Reading a modelled interface: an antibody Fv on the hydrogenase maturation factor HypA

The target is bacterial HypA, a protein that helps load nickel into hydrogenase enzymes. Target sequence: MHELSIAQGILDIIRDEAEKNSIERISAVRLKLGKLTAVEPSSLSFCFELITKGTLAEGARLEIETVPITGRCAQCGREFTLEDPFCNCPGCQGLKIDILTGREFYICEIETDD

The binder is an antibody Fv, its heavy chain marked H: and its light chain L:. Starting sequence: VH: DVQLQESGPGLVKPSQSLSLTCSVTGYPITSNHDWNWIRQFPGNKLEWMGYISGGGRTRYNPSLKNRVSITRDTSKNQFFLKLNSVTAEDTARYYCTRIYFAFDYWGQGTLVTVSA VL: DIVMTQSQKFMSTSVGDRVSITCKASQNVRDRLAWYQQKPGQSPKLLIYSASTRRTGVPDRFTGSGSGTDFTLTINNMKSEDLADYFCQQSRGHPYTFGAGTKLELK

Modelled complex:
């Protein structure tokens, strides 16, 4: 399962950070997840709960902040939210859109018991 | 939609235990959220008491000096507060709530008075 | 414990005004700051989380700002329905803690 591999990667990062900082128990993890990643938040949360059993992150809350797709028209410079990365500029109908957000995939914060 | 509802006795005698139930509908308490008890004193001060996670782990406010325990019954989708050795200073409105990024759903609260 | 201080216990205001409610944390809480509105006889209602993100359904006239230790809730074009108590709350550290509240009143 795609989300299962991603959840394992998140746990690996958490373990590395915990080792560096002598953290024994994790209570929450905040993740930024761009809509362009096509990762389903509920599926990822389920996978994370499954793989963290028996680890320092067992029972930890996975807080997923989704980031909308935004872009800037290369022709007129307007910035707007996209539902689809292939849409035209709503102002000038330009075809070339520079994607500004929506590709994010990283851990913002780790909450510890300590 | 998620709904939380507190229930339990409104009057408790000093030195006894306060016990409350939170009934949750619209969302399983085993999901990726922490299920909390918060109380509000006369004068409006809010105090976080503790939580039970979706996985069953608990965490408590140290100010309660081990008097608090939070448990659950996943088959009834309920979680519970027990506060031992109460005094008049424990008189408050008790809320159950859940946290994700913040406390997004609250019960309506139940008033508990500690009096002889 | 991280102490959350709302220095104004009461604020007098008028409909149409811009109102700013402040909250100061005793330690850096990054953006782990929420604002709640509470009307008489009701439970607290979440307005803002992560310092500046409005909960779905909260009017645009409510804005949150700040990070670290100094935070502000701003109400633009204050309406009579906005008369309430407002609480800040941090979730950076345990125990989670609240400010003492700020009550908005009419002049």
């Amino acid at each position: 399962m795609h989300e299962l591999s991603i959840a394992q990667g998140i746990l690996d990062i958490i373990r590395d950070e915990a080792e560096k900082n002598s953290i024994e128990r994790i209570s929450a993890v905040r993740l930024k997840l761009g809509k362009l990643t096509a990762v389903e938040p509920s599926s990822l949360s389920f996978c994370f709960e499954l793989i963290t059993k028996g680890t320092l992150a067992e029972g930890a809350r996975l807080e997923i902040e989704t980031v909308p797709i935004t872009g800037r028209c290369a022709q007129c410079g307007r910035e707007f939210t996209l539902e689809d990365p292939f849409c035209n500029c709503p102002g000038c109908q330009g075809l070339k859109i520079d994607i500004l957000t929506g590709r994010e995939f990283y851990i913002c914060e780790i909450e510890t018991d300590d | 939609d998620v709904q939380l509802q507190e229930s339990g006795p409104g009057l408790v005698k000093p030195s006894q235990s306060l016990s409350l139930t939170c009934s949750v509908t619209g969302y399983p308490i085993t999901s990726n959220h922490d299920w909390n008890w918060i109380r509000q004193f006369p004068g409006n001060k809010l105090e976080w008491m503790g939580y039970i996670s979706g996985g069953g782990r608990t965490r408590y406010n140290p100010s309660l000096k081990n008097r608090v325990s939070i448990t659950r019954d996943t088959s009834k989708n309920q979680f519970f507060l027990k506060l031992n050795s109460v005094t008049a200073e424990d008189t408050a409105r008790y809320y159950c709530t859940r946290i994700y990024f913040a406390f997004d759903y609250w019960g309506q609260g139940t008033l508990v008075t500690v009096s002889a | 414990d991280i102490v959350m201080t709302q220095s104004q216990k009461f604020m007098s205001t008028s409909v149409g005004d811009r109102v700013s409610i402040t909250c100061k944390a005793s330690q850096n809480v990054r953006d782990r700051l929420a604002w709640y509105q509470q009307k008489p006889g009701q439970s607290p209602k979440l307005l803002i989380y992560s310092a500046s993100t409005r909960r779905t359904g909260v009017p645009d006239r409510f804005t949150g700002s700040g990070s670290g230790t100094d935070f502000t809730l701003t109400i633009n074009n204050m309406k009579s329905e906005d008369l309430a108590d407002y609480f800040c709350q941090q979730s950076r550290g345990h125990p989670y803690t609240f400010g003492a509240g700020t009550k908005l009143e009419l002049k």

Residues are numbered sequentially along each chain, not by an antibody scheme. The starting design has no confidently modelled placement on HypA, so its contacts cannot be described. Both the structures and the outcomes below are computed, not measured: likely, but unverified, predictions from a structural model. Each variant is compared with the parent sequence, meaning the best design so far.

1. When you have a moment, I would like to know how the H:p.Arg57Gln/L:p.Arg30Asp variant compares with the parent sequence in its predicted affinity for the target. It is predicted to fall short, and the parent sequence stays. The first replacement, in CDR-H2, removes a positive charge; the second, in CDR-L1, reverses one. Neither design has a reliable pose, so the contacts do not explain the result.

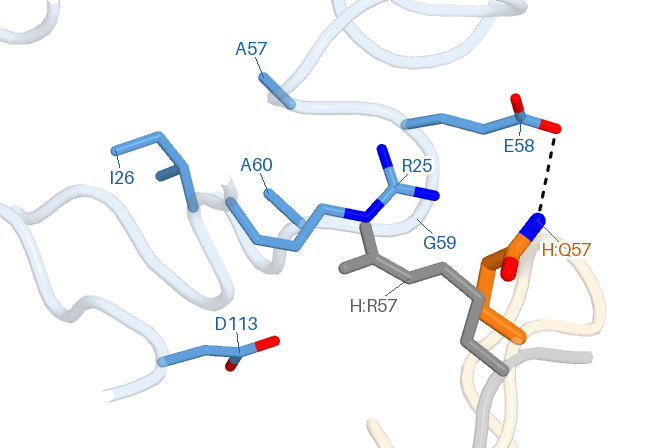
Close-up of H:p.Arg57Gln, with the old side chain in gray, the new one in orange and target residues, among them Arg25, Glu58 and Asp113, in blue. These views use one predicted model apiece and draw its polar contacts as dashes; the text goes by what most predictions agree on, which may be fewer bonds.

2. True or false: compared with the parent sequence, H:p.Phe101Tyr/L:p.Arg30Lys changes predicted binding to the target very little. False; predicted binding deteriorates, and neither replacement is kept. Tyr adds a hydroxyl to the CDR-H3 ring, while Lys preserves the positive charge in CDR-L1. The placement is again uncertain, so the cause stays open, as does each replacement's share in it.

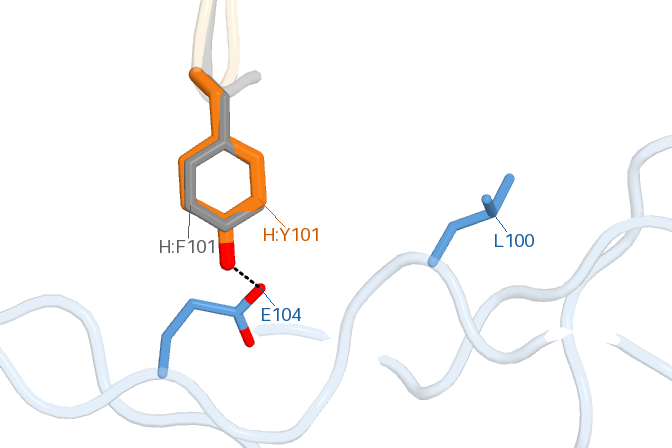
Close-up of H:p.Phe101Tyr, the old binder laid onto the new pose, with target residues Leu100 and Glu104.

3. What does H:p.Ser53Asn do to binding? It is predicted to strengthen it by a large margin, and Asn53 joins the parent sequence. Ser53, in CDR-H2, has no dependable contacts to compare. Asn53 has clear ones: its side chain hydrogen-bonds to the backbone of target Gly59 and rests against that residue. A plausible reason is that the amide suits an exposed backbone, which offers polar groups but, at glycine, no side chain.

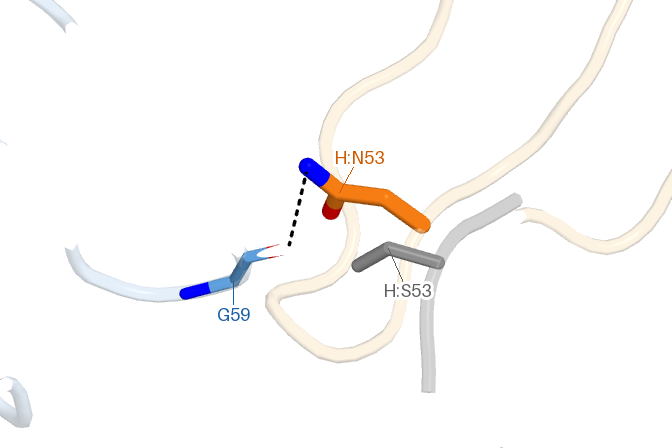
Close-up of H:p.Ser53Asn beside target residue Gly59.

4. Would the H:p.Gly55Ala/L:p.Tyr96Trp variant bind the target better or worse than the parent sequence, which now carries Asn53? Better, by prediction, and both replacements are carried forward. In CDR-H2, Gly55 only grazes target Gly59, whereas Ala55 lies against target Glu58. In CDR-L3, position 96 makes only slight contact either way, near target Arg61 and, as Trp, also Glu111. Elsewhere, the backbone of H:Phe101 gains a hydrogen bond to target Glu63, while H:Arg57 loses one to the backbone of Ile26 and H:Tyr100 loses its packing on Leu62. The added methyl may help, but the pair is not separated here.

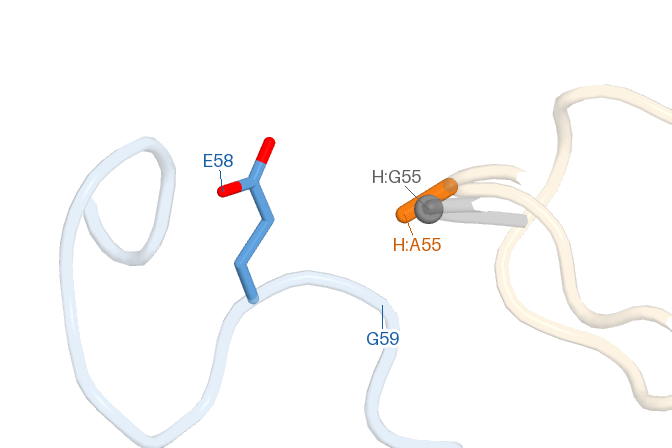
Close-up of H:p.Gly55Ala with target residues Glu58 and Gly59.

5. What's H:p.Asn32Arg/H:p.Asn53Gly likely to do to binding? Likely diminish it, so the parent sequence stays. Asn32, in CDR-H1, packs against target Glu49, Gly59 and Ala60, and hydrogen-bonds through its backbone to Glu49 and through its side chain to the backbone of Ala60. Arg32 keeps the Ala60 bond and packs on Phe48 and Glu49, but loses the backbone bond. Gly53 makes no lasting contact where Asn53 had held Gly59. Glycine has no side chain to replace that amide, a likely part of the loss, though the two replacements are not tested apart.

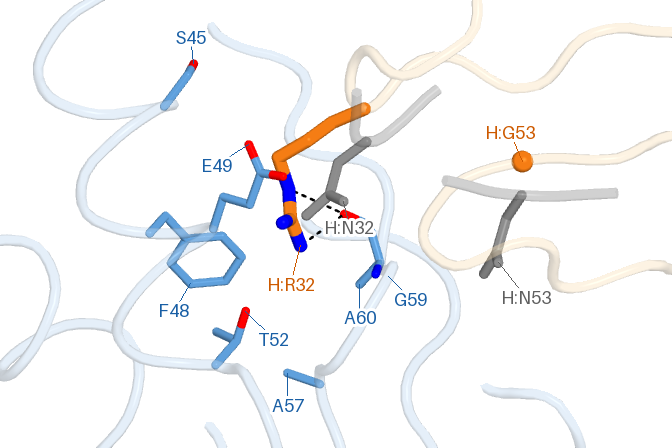
Close-up of H:p.Asn32Arg/H:p.Asn53Gly with target residues including Glu49, Gly59 and Ala60.

6. When you have a moment, I would like to know how the H:p.His33Lys/H:p.Ile99Phe/L:p.His94Lys variant compares with the parent sequence in its predicted affinity for the target. It is predicted to outperform it, and all three replacements are carried forward. In CDR-H3, Ile99 and Phe99 both pack on target Arg61. Lys33, in CDR-H1, and L:Lys94, in CDR-L3, touch Arg61 and Glu111 as lightly as the histidines did. L:Ser50 gains a hydrogen bond to target Arg30. Phe offers Arg61 a broad aromatic face, which may contribute, but the contacts do not settle which replacement matters.

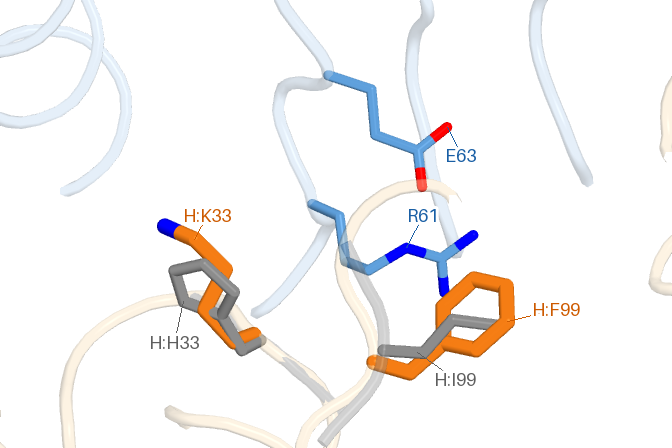
Close-up of H:p.Ile99Phe/H:p.His33Lys with target residues Arg61 and Glu63.

7. True or false: compared with the parent sequence, H:p.Asn53Phe/H:p.Arg57Ser/H:p.Phe99Trp changes predicted binding to the target very little. False; predicted binding deteriorates sharply, and the parent sequence stays. There, Asn53 holds Gly59, Arg57 forms a salt bridge with target Asp113 while packing on the like-charged Arg25, and Phe99 covers Arg61. The variant has no reliable pose, so its new contacts are unknown. Phe cannot offer Asn's amide and Ser cannot offer Arg's charge, which may explain part of the fall.

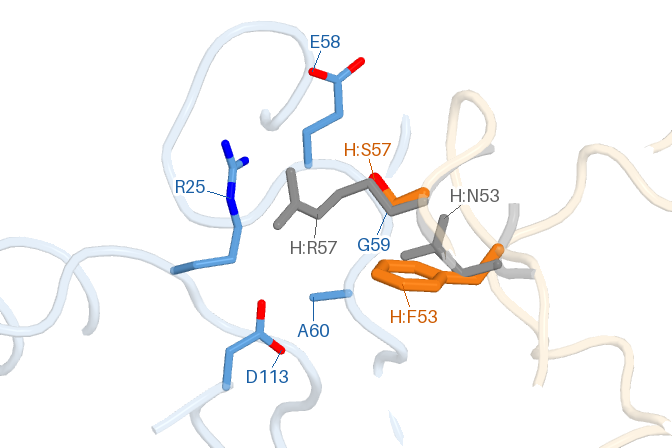
Close-up of H:p.Asn53Phe/H:p.Arg57Ser, the variant laid onto the earlier design's pose, with target residues including Arg25, Gly59 and Asp113.

8. What does H:p.Phe101Tyr do to binding, now as a single replacement? It is predicted to weaken it, and Phe101 stays. Phe101 packs on target Arg30, Glu63, Ile64 and Glu65; Tyr101 keeps only Arg30 and Glu63. The backbone hydrogen bond to Glu63 survives, H:Tyr100 gains packing on Leu62, and L:Ser50 loses its bond to Arg30. The extra hydroxyl probably suits the neighbourhood of greasy Ile64 less well than a plain ring.

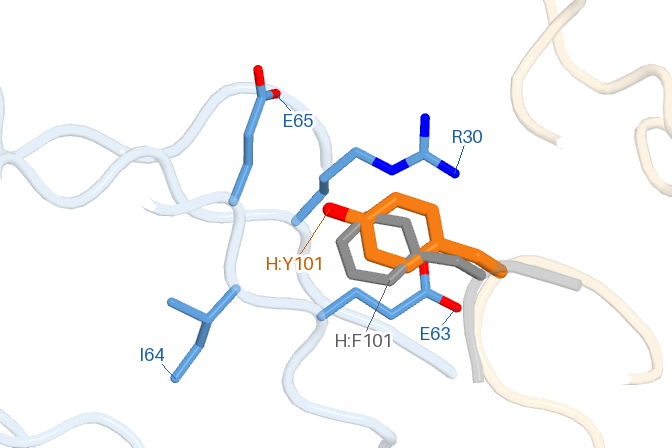
Close-up of H:p.Phe101Tyr with target residues Arg30, Glu63, Ile64 and Glu65.

9. Would the H:p.Asn53Arg/H:p.Arg59Ser variant bind the target better or worse than the parent sequence? Far worse, by prediction, and neither replacement is kept. Arg53 still hydrogen-bonds to the backbone of Gly59, and also to that of Ser27, but its charge now sits near target Arg61. Arg59, also in CDR-H2, had a salt bridge and a backbone-directed hydrogen bond to Asp113; Ser59 has no lasting contact. H:Asn32 loses its holds on Glu49 and Gly59, though L:Arg32 gains a salt bridge with Glu63. Repulsion between like charges may contribute; the pair is not separated.

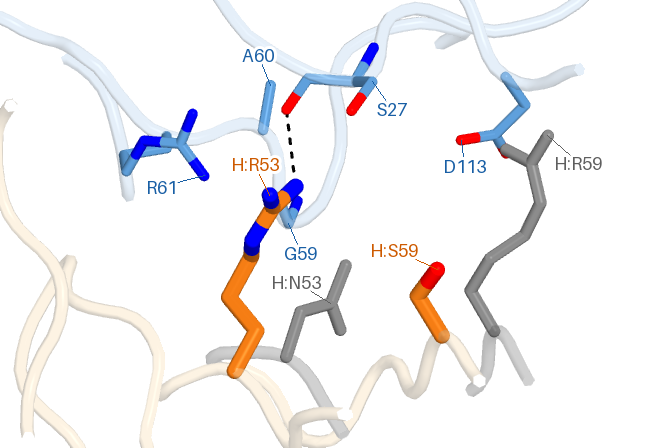
Close-up of H:p.Asn53Arg/H:p.Arg59Ser with target residues including Ser27, Gly59, Arg61 and Asp113.

10. What's H:p.Arg57Lys/H:p.Tyr100Trp likely to do to binding? Likely diminish it, and greatly; the parent sequence stays. Lys57 still packs on Arg25 but loses the salt bridge with Asp113. In CDR-H3, Tyr100 hydrogen-bonds to the backbone of target Leu62 and Ile64 and packs on Glu63. Trp100 packs more widely, on Arg61, Leu62 and Glu63, yet keeps only the Leu62 bond. Lost polar contacts may outweigh the added surface, at either position or both.

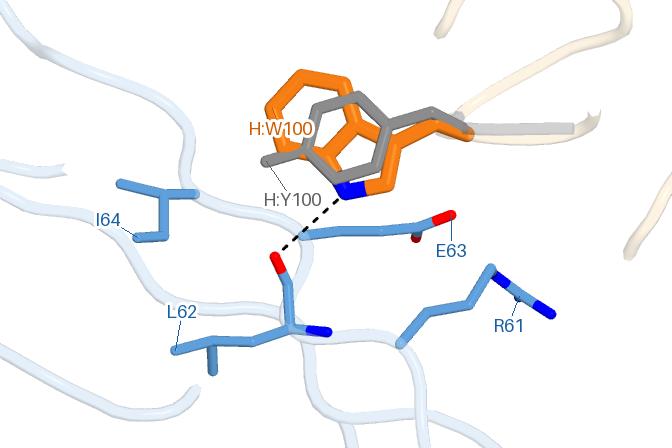
Close-up of H:p.Tyr100Trp with target residues Arg61, Leu62, Glu63 and Ile64.

11. When you have a moment, I would like to know how the H:p.Ala55Gly variant compares with the parent sequence in its predicted affinity for the target. It is predicted to match it closely, and Ala55 stays. Ala55 packs on Glu58; Gly55 only brushes Gly59. One methyl group is a small thing to lose, which fits the result.

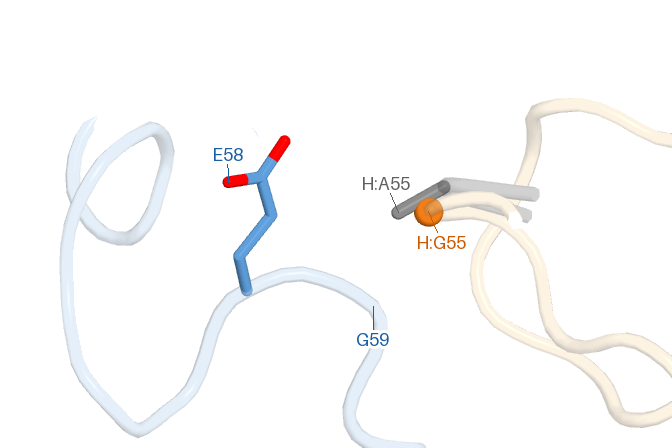
Close-up of H:p.Ala55Gly with target residues Glu58 and Gly59.

12. True or false: compared with the parent sequence, H:p.Asp34Tyr/H:p.Tyr100Phe changes predicted binding to the target very little. False; predicted binding deteriorates sharply, and neither replacement is kept. Asp34, in CDR-H1, forms a salt bridge with Arg61, and Tyr100 makes its bonds to Leu62 and Ile64. The variant has no reliable pose. Tyr34 lacks the negative charge and Phe100 lacks the hydroxyl, so either loss, or both, could be responsible.

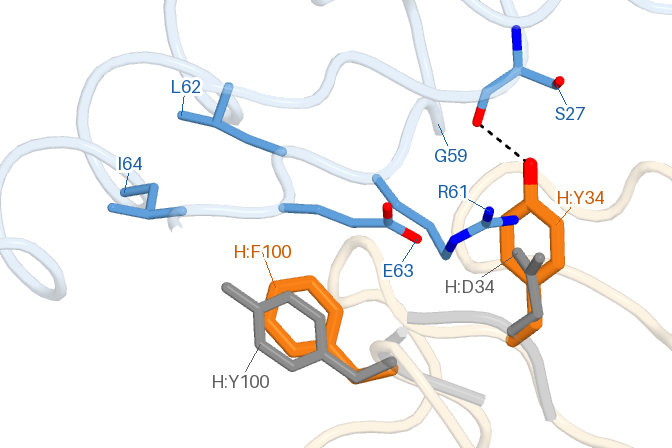
Close-up of H:p.Tyr100Phe/H:p.Asp34Tyr with target residues including Arg61, Leu62 and Ile64.

13. What does H:p.Arg59Lys do to binding? Nothing notable; predicted binding holds steady, and Arg59 stays. Arg59 has its salt bridge and hydrogen bond at Asp113, while Lys59 barely reaches that residue. The contacts alone would suggest a loss, so they do not explain the result.

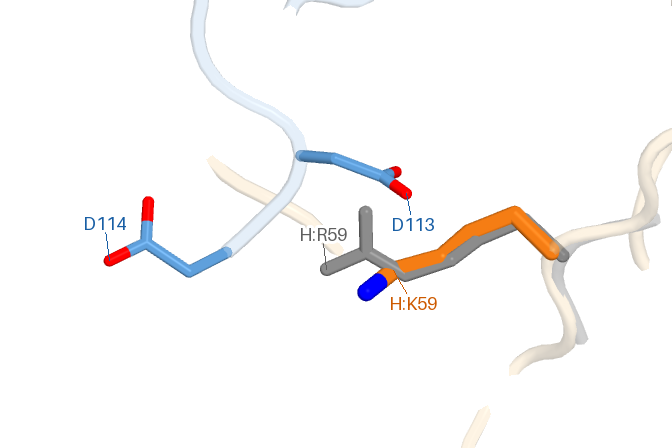
Close-up of H:p.Arg59Lys with target residues Asp113 and Asp114.

14. Would the H:p.Tyr100Asp variant bind the target better or worse than the parent sequence? Worse, by prediction, and Tyr100 stays. The bonds to Leu62 and Ile64 disappear, as does the packing on Glu63, and Asp100 sits close to that same glutamate. Two negative charges side by side probably repel.

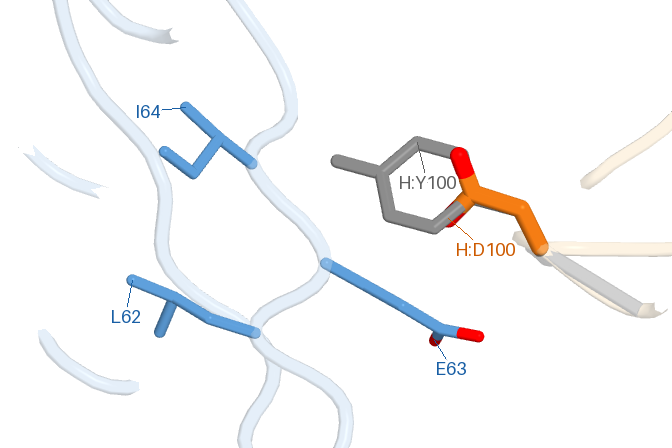
Close-up of H:p.Tyr100Asp with target residues Leu62, Glu63 and Ile64.

15. What's H:p.Tyr100Thr likely to do to binding? Likely diminish it, so Tyr100 stays. Thr100 keeps only a hydrogen bond from its own backbone to Arg61. H:Arg57 gains a bond to the backbone of Glu58, but H:Asn53 loses its packing on Gly59, H:Phe101 its backbone bond to Glu63, and L:Ser50 its bond to Arg30. Thr has a hydroxyl but no ring, and is probably too small to do Tyr's work.

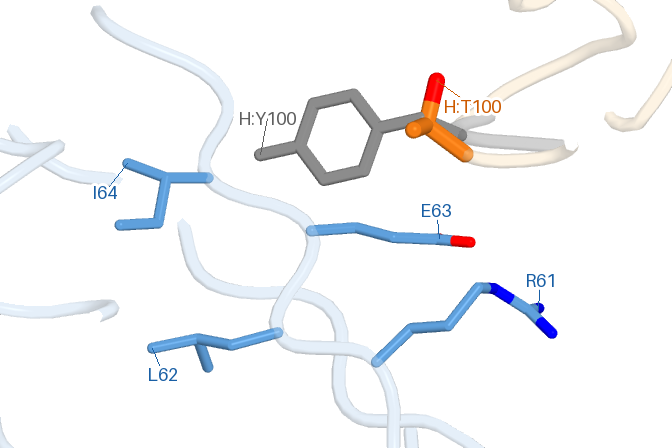
Close-up of H:p.Tyr100Thr with target residues Arg61, Leu62, Glu63 and Ile64.

16. When you have a moment, I would like to know how the H:p.Asn53Ser/H:p.Ala55Gly/H:p.Phe99Leu variant compares with the parent sequence in its predicted affinity for the target. It is predicted to fall far short, and the parent sequence stays. Ser53 and Gly55 merely brush Gly59, while Leu99 still packs on Arg61. H:Tyr100 loses its bond to Leu62, and L:Ser50 its bond to Arg30. Since Ala55Gly alone is nearly neutral, the loss probably owes more to positions 53 and 99, which are not separated.

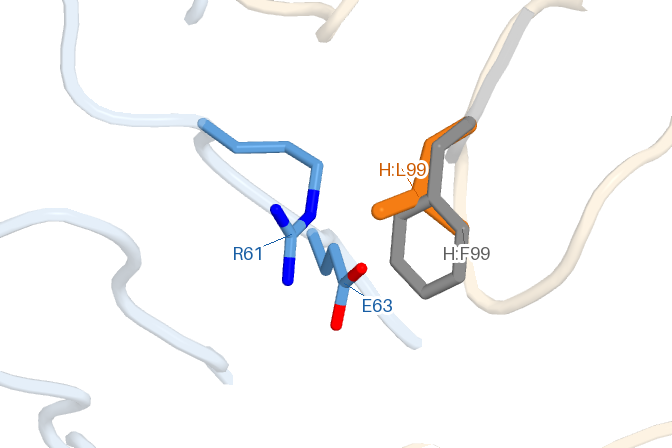
Close-up of H:p.Phe99Leu with target residues Arg61 and Glu63.

17. True or false: compared with the parent sequence, H:p.Arg59His changes predicted binding to the target very little. True, and Arg59 stays. His59 still hydrogen-bonds to Asp113 and packs on it, which may be enough to stand in for Arg. L:Ser50 loses its bond to Arg30 without visible cost.

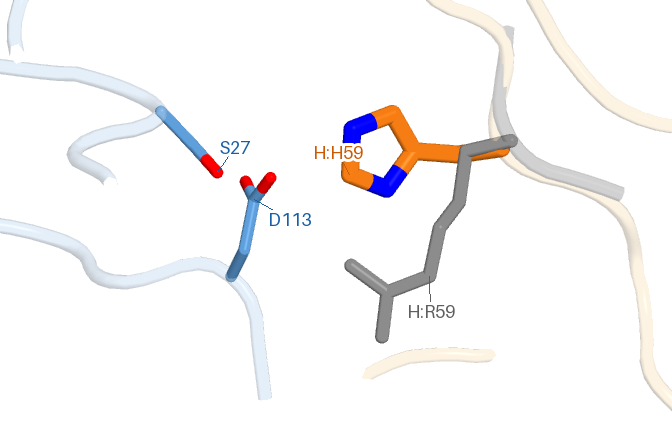
Close-up of H:p.Arg59His with target residues Ser27 and Asp113.

The best design overall is the variant from paragraph 6, predicted to be far better than the start. It carries H:p.His33Lys, H:p.Ser53Asn, H:p.Gly55Ala, H:p.Ile99Phe, L:p.His94Lys and L:p.Tyr96Trp. Final sequence: VH: DVQLQESGPGLVKPSQSLSLTCSVTGYPITSNKDWNWIRQFPGNKLEWMGYINGAGRTRYNPSLKNRVSITRDTSKNQFFLKLNSVTAEDTARYYCTRFYFAFDYWGQGTLVTVSA VL: DIVMTQSQKFMSTSVGDRVSITCKASQNVRDRLAWYQQKPGQSPKLLIYSASTRRTGVPDRFTGSGSGTDFTLTINNMKSEDLADYFCQQSRGKPWTFGAGTKLELK

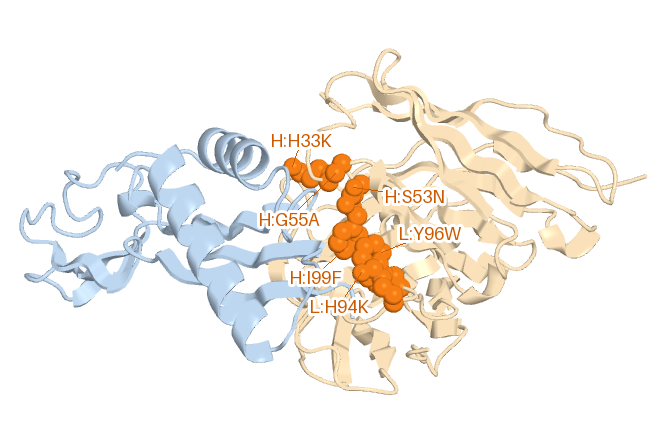
The whole final complex, target in pale blue and binder in pale orange, with the side chains that differ from the start as orange spheres.

What does this face of HypA want from a binder? The predictions favor a heavy chain that meets exposed backbone with polar side chains and charged residues with opposite charges. At H:53, Asn is the clearest preference: gaining it alone helps greatly, and every variant that loses it fares worse, though always alongside other replacements. At H:100, Tyr is favored for its ring and hydroxyl together; Asp and Thr each fail alone, while Trp and Phe fail in company. At H:101, a plain Phe ring is favored over Tyr.

Other lessons are less certain. H:Asp34 and H:Arg57 appear worth keeping for their salt bridges with Arg61 and Asp113, but neither is tested alone with a reliable pose. An aromatic Phe at H:99 looks suitable over Arg61, again without an isolated test. H:59 tolerates Arg, Lys or His, and H:55 accepts Ala or Gly. On the light chain, Arg30 and Arg32 pair with target Glu109, and Asp31 with target Arg30; these contacts suggest keeping them, but the trials barely probe them. The predictions advise against negative charge beside Glu63, and offer a weaker caution against extra positive charge near Arg61.